Side-chain replacements in a minibinder against a Rieske protein

The target is a Rieske (2Fe-2S) protein from Bacteroidota.

Target sequence: MQRRKFIKTACMGAACCVAGGSALLQGCGTAVYYAEYQLTGKRLAVEKSAFQYTTKKGELHERMFVLVKPTGAAFPISLYRTPEGYTACLMRCSHQACEVEVQGSRYACPCHGSEFDIYGTALNGPADQPLQTFKLEENETQIFILLP

Starting minibinder sequence: DDKERIVRQLQEQLRRLQRRYRYLRAERQQTFRERQRLRRQGGGGARARALAKEQQQLDEQLQVLFWQIMNLKWQLKRLQQQLAQ

Folding the sequences together gives this model.
Amino acid sequence: MQRRKFIKTACMGAACCVAGGSALLQGCGTAVYYAEYQLTGKRLAVEKSAFQYTTKKGELHERMFVLVKPTGAAFPISLYRTPEGYTACLMRCSHQACEVEVQGSRYACPCHGSEFDIYGTALNGPADQPLQTFKLEENETQIFILLP
Amino acid sequence: DDKERIVRQLQEQLRRLQRRYRYLRAERQQTFRERQRLRRQGGGGARARALAKEQQQLDEQLQVLFWQIMNLKWQLKRLQQQLAQ
Repeated sequence: MQRRKFIKTACMGAACCVAGGSALLQGCGTAVYYAEYQLTGKRLAVEKSAFQYTTKKGELHERMFVLVKPTGAAFPISLYRTPEGYTACLMRCSHQACEVEVQGSRYACPCHGSEFDIYGTALNGPADQPLQTFKLEENETQIFILLP
Repeated sequence: DDKERIVRQLQEQLRRLQRRYRYLRAERQQTFRERQRLRRQGGGGARARALAKEQQQLDEQLQVLFWQIMNLKWQLKRLQQQLAQ
């Protein structure tokens, strides 16, 4: 039964790995990574290499998401890898504007328990409107988040 | 050769999984909308329990598919990089 005996690591919790153990590390971790960005006009450029890191054993791994928070922004933008490519969601709950958190492959609002998928679609109330999303462009090395 | 054949096989598998993922996502969104409609009507009982069970089953399937797809994309990326060397 239970018990999840969490291995508490300050940087990457494998906190809640579901049963089965095929979960990817970033999906179970609690640490977030804020990517460097370059803002030109209304384009936020993020390097695709921001998703990669090398473990102490020299193994290459990929993050499932990175956060981008331009100077002065009230909320971060989550740039998440998807089956089709990438999606960018503003981490502001559509119910009452609390900052949402990434939990596995979802965003969860700590204020009232709303949940959204990685595309920003509302999955559980009280929120019933999606998160704000952003159009993306990309080339071989960069992803561009287009700000309104 | 053998690596190129393996890449083609994995690409075909990836396309099948992506289609199923899109289908199940659409079903899940439909389940949420139906639950909201039922809640607004004061509904409960057997229909509410059936929708909750359907939602749980869809969430479990979507999570499995999501990670299968992401792992497969990673495998393909590595194989294609090896072929480019």

Every statement about binding here is inferred from computed structures, and nothing has been measured.

(1) F32->L, in helix 1 of the binder, is predicted to be neutral, and the starting sequence remains the working design. The phenylalanine lies against target loop residues A122, L123 and N124, whereas the smaller leucine reaches only L123. The pose shifts: binder R25 loses its bonds to target D117 and T121, while binder R28 pairs with D117. This rearrangement may offset the lost packing.

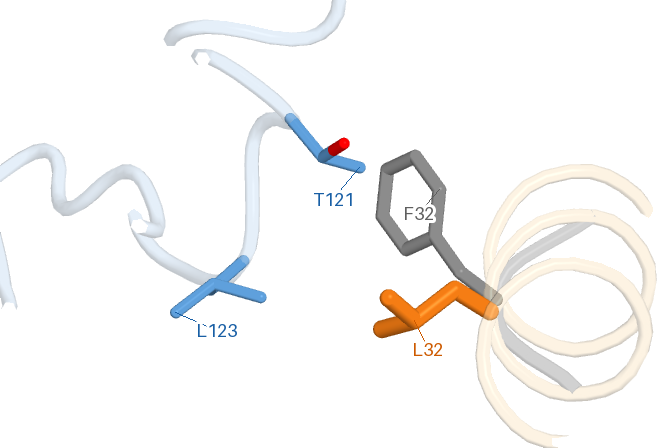
F32->L near target T121 and L123, with the old binder laid onto the new pose, the old side chain gray, the new one orange and target residues blue. Throughout, dashed lines are the polar contacts of just the one model drawn; some don't hold up in repeat predictions, and the text doesn't count them.

(2) W74->F, in helix 2, leaves predicted binding about the same and is not kept. The tryptophan rests on target L60 and E62, and the phenylalanine on target E62, M64 and R81. One set of ring contacts apparently substitutes for the other.

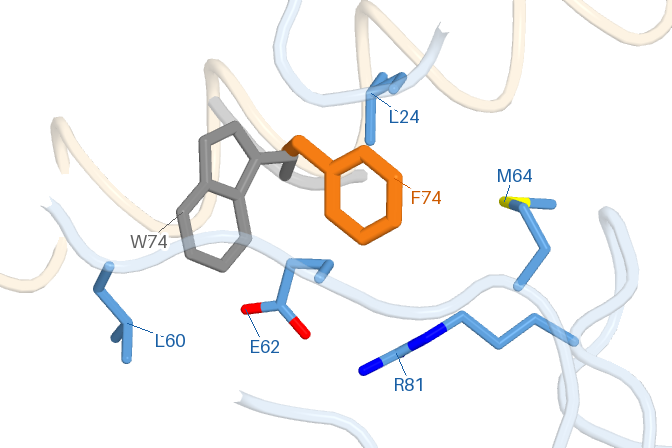
W74->F with target L60, E62, M64 and R81.

(3) R25->K, in helix 1, is predicted to impair binding severely. The arginine forms a salt bridge with target D117, hydrogen-bonds to T121 and lies against Y119. In a shifted pose, lysine keeps Y119 but pairs with target E84 instead. Positive charge alone seems insufficient, perhaps because lysine lacks the broad, branched guanidinium group. The lost bonds are not a full explanation, since they also disappear in trial 1 without penalty.

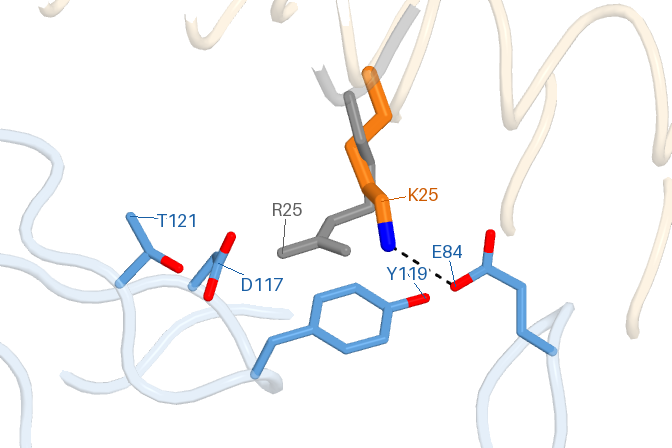
R25->K among target E84, D117, Y119 and T121.

(4) F66->Y and W74->R, both in helix 2, are together predicted to be neutral and are not adopted. The tyrosine retains packing against target M64, P83 and I118 and adds a hydrogen bond to the target R81 backbone. The arginine pairs with target E62 but also approaches the positive charge of R81. Gains and costs may cancel, although this trial cannot separate them.

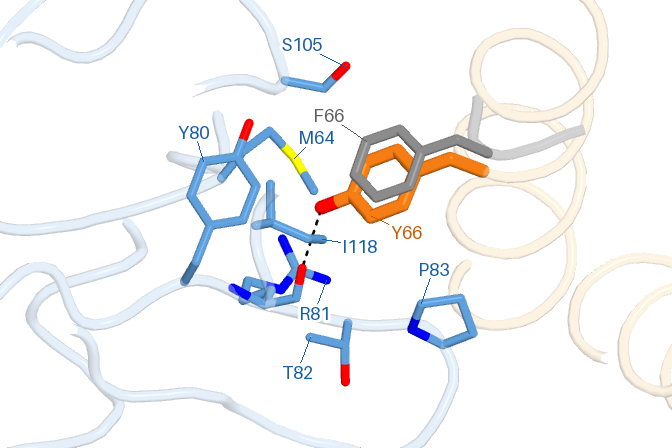
F66->Y with target M64, R81, P83, S105 and I118.

(5) With Q63->D and F66->Y in helix 2, the design is expected to be a stronger binder, and it becomes the working design. The glutamine only grazes target V18, whereas aspartate hydrogen-bonds to target S105. The tyrosine again bonds to the target R81 backbone and now also meets Y80. Its hydroxyl plausibly suits a site where backbone polar groups border nonpolar side chains, but either replacement could account for the gain.

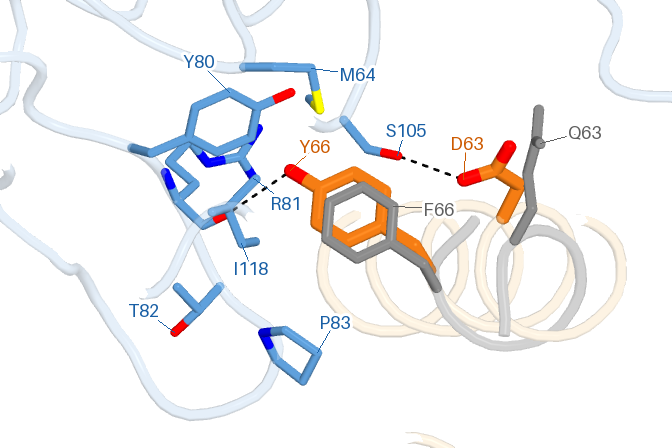
Q63->D and F66->Y beside target M64, Y80, R81, P83, S105 and I118.

(6) R25->Y, in helix 1, gives a much poorer predicted binder. Tyrosine still contacts target Y119 and hydrogen-bonds to D117 and T121, but it cannot form the salt bridge. Binder R28 also loses its hydrogen bond to the target L123 backbone. Taken with trial 3, this suggests that the site favors the charge and shape of arginine together.

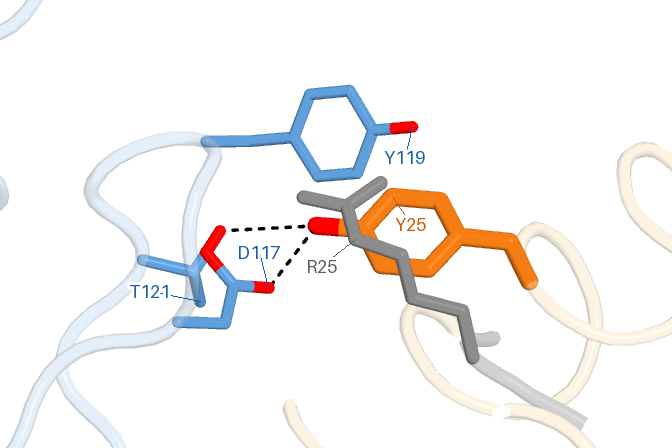
R25->Y with target D117, Y119 and T121.

(7) The helix 1 replacements Y21->L and R35->K are predicted to destabilize the complex greatly. The tyrosine spans target P83 and Y119, while leucine reaches only P83. Lysine gives up the arginine's marginal contact with target N124. Farther away, binder D63 loses target S105 and binder Y66 loses target Y80. Removal of the aromatic ring is a plausible cause, but neither replacement is tested alone.

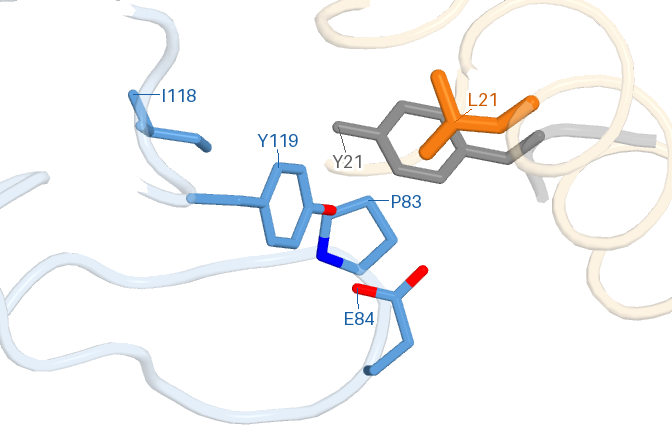
Y21->L near target P83, E84, I118 and Y119.

(8) D59->E with M70->Q, in helix 2, makes little difference to predicted binding, so the working design stands. Glutamate preserves the salt bridge to target R106, suggesting that either acid can serve. Glutamine only brushes target R81, T82 and P83, against which methionine packs. New salt bridges, from binder R22 to target E84 and binder R28 to target D117, may compensate.

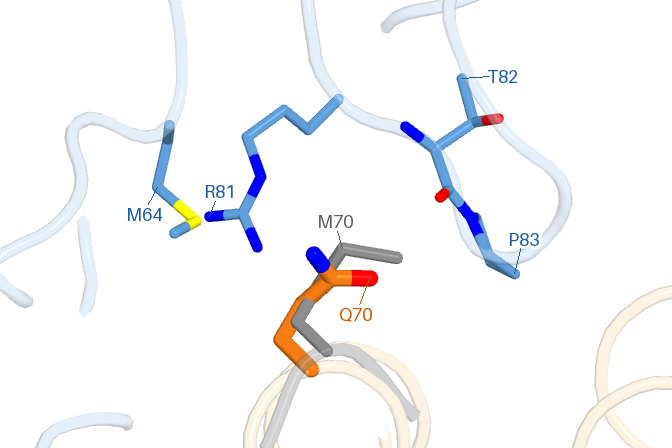
M70->Q with target M64, R81, T82 and P83.

(9) R22->I, in helix 1, is predicted to be deleterious. The arginine makes only glancing contact with target E84, and isoleucine has no consistent partner. These contacts explain little, though the loss of a longer-range attraction to the glutamate could contribute.

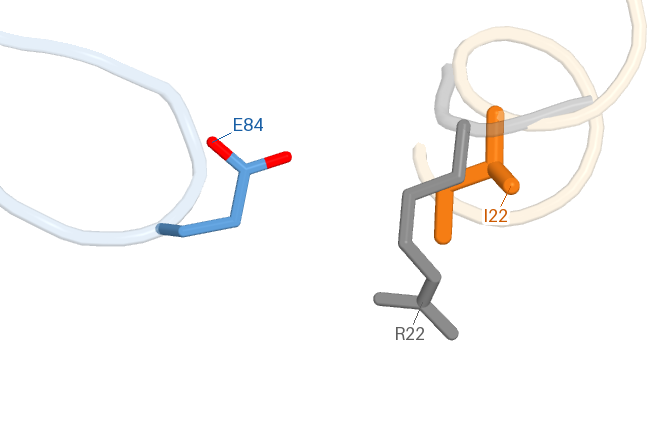
R22->I and target E84.

(10) The design carrying R22->Q and F32->M in helix 1 is expected to be a far weaker binder. Glutamine, like arginine, scarcely reaches target E84. Methionine lies on target T121, leaving the A122, L123, N124 and D128 surface that phenylalanine covers. The pose shifts, and binder R25 trades target D117 and T121 for E84. The ring may help hold helix 1 in position, although the replacement at 22 could share responsibility.

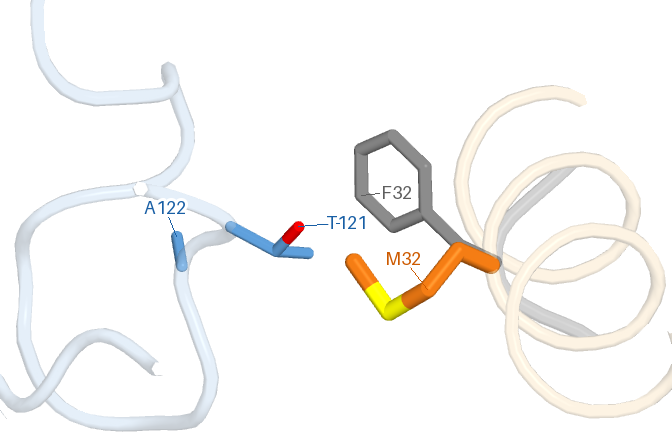
F32->M near target T121 and A122, with the old binder laid onto the new pose.

(11) Q18->R, in helix 1, is predicted to improve binding and enters the working design. Arginine keeps the hydrogen bond to the target P83 backbone and also packs against that proline. The extra contact from the longer side chain probably outweighs the loss of a hydrogen bond between binder K73 and the same backbone.

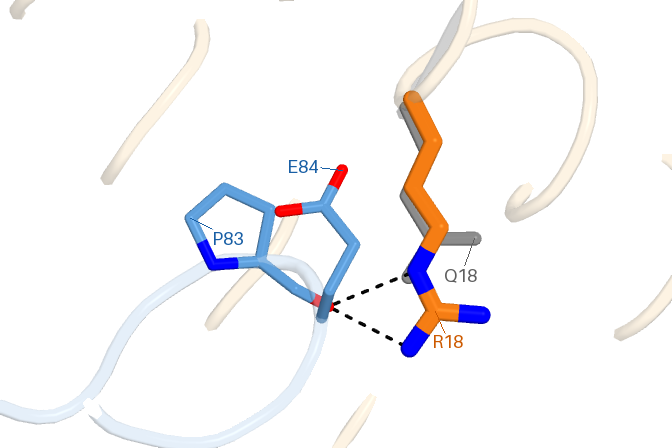
Q18->R beside target P83 and E84.

(12) Combining R25->K and F32->L in helix 1 is predicted to be strongly deleterious. The pose shifts, lysine exchanges target D117 and T121 for E84, and leucine retains only target L123. Binder R28 pairs with target D117, as in trial 1, but here it also loses its hold on L123. The single replacements in trials 1 and 3 point to lysine as the main cause.

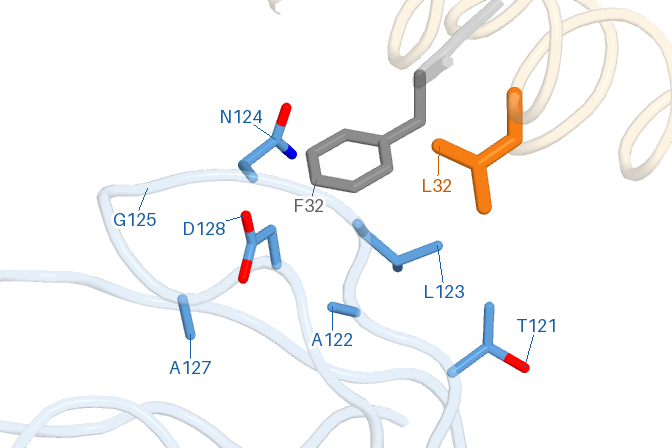
F32->L with target A122, L123, N124 and D128.

(13) F32->S in helix 1 and W67->E in helix 2 yield a poorer predicted binder. Serine hydrogen-bonds to the target A122 backbone but gives up the ring's packing along that loop. Glutamate loses the tryptophan's contact with target M64 and only skims target S22. Reduced nonpolar contact is a likely cause, though its division between the two sites is unknown.

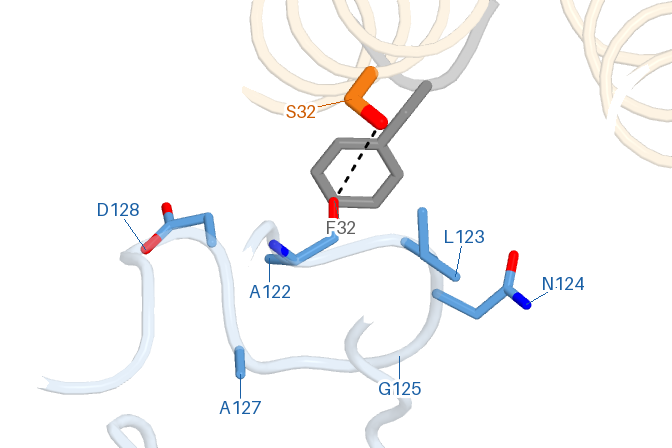
F32->S alongside target A122, L123, N124 and D128.

(14) Y66->F, a reversion in helix 2, is predicted to impair binding. Removing the hydroxyl eliminates the hydrogen bond to the target R81 backbone. Contact with target Y80 also goes, as does the bond from binder D63 to target S105. The hydroxyl therefore appears useful in this background, perhaps partly by positioning D63, which is absent in the neutral trial 4.

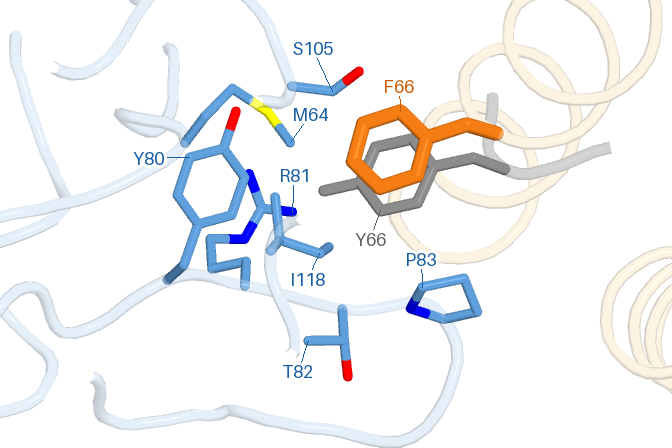
Y66->F among target M64, Y80, R81, P83, S105 and I118.

(15) D63->Q, also a reversion in helix 2, is predicted to destabilize the complex. Aspartate accepts a hydrogen bond from target S105, whereas glutamine finds no lasting contact. The short carboxylate seems better matched to the serine hydroxyl. Together with trial 14, this indicates that both replacements from trial 5 contribute.

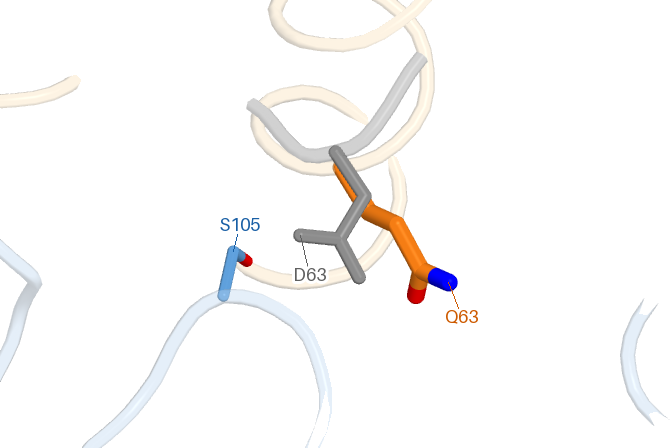
D63->Q and target S105.

(16) W67->M, in helix 2, is predicted to be neutral and is not retained. Tryptophan packs against target M64, while methionine hardly reaches it. That contact appears dispensable, at least when the side chain remains nonpolar.

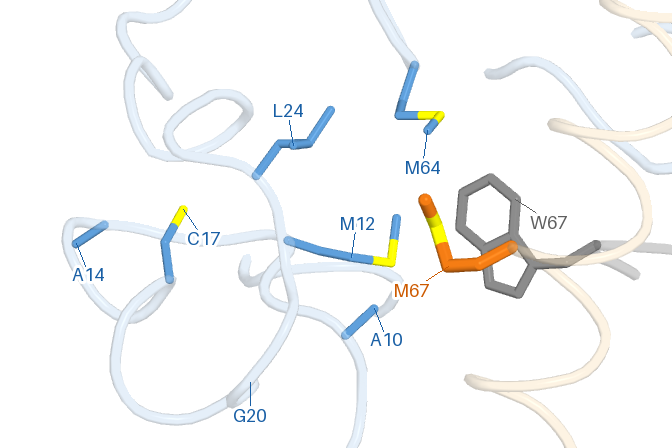
W67->M with target residues including L24 and M64.

(17) K73->Q, in helix 2, is predicted to impair binding sharply. Lysine donates a hydrogen bond to the target T82 backbone, whereas glutamine only brushes T82 and P83. Binder R18 also stops packing against target P83. The reach and charged amine of lysine may anchor this loop against the binder.

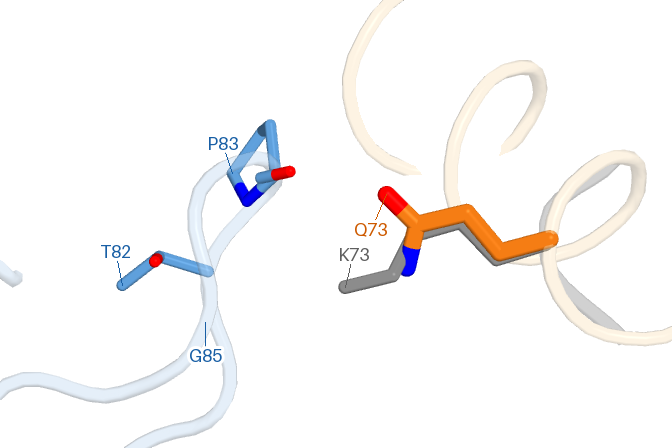
K73->Q near target T82, P83 and G85.

The best design overall is the working design from trial 11, which carries Q18->R, Q63->D and F66->Y. It is expected to be a much stronger binder than the starting design, and its interface is predicted with confidence.

Final sequence: DDKERIVRQLQEQLRRLRRRYRYLRAERQQTFRERQRLRRQGGGGARARALAKEQQQLDEQLDVLYWQIMNLKWQLKRLQQQLAQ

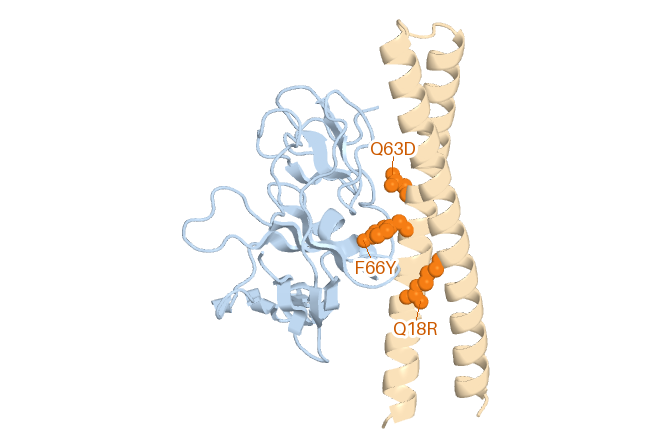
The final complex, with the target pale blue, the binder pale orange and the side chains from Q18->R, Q63->D and F66->Y as orange spheres.

The predictions favor a binder whose two helices engage the target loops around P83 and from D117 to D128. On helix 1, they favor arginine at 18, to bond to and pack against target P83, and arginine at 25, facing target D117, Y119 and T121. Aromatic rings at 21 and 32 cover the loop surfaces, although the evidence for needing them comes from paired replacements, and leucine alone is tolerated at 32. Arginine is preferred to isoleucine at 22 despite little direct contact.

On helix 2, the predictions favor well-placed hydrogen bonds: aspartate at 63 for target S105, tyrosine at 66 for the target R81 backbone and its nonpolar surroundings, and lysine at 73 for the target T82 backbone. Binder positions 59, 67, 70 and 74 appear more permissive, though only acids are sampled at 59, opposite target R106. The clearest replacements to avoid are lysine or tyrosine at 25 and glutamine at 73, where preserving only charge or only polarity is predicted to fall far short.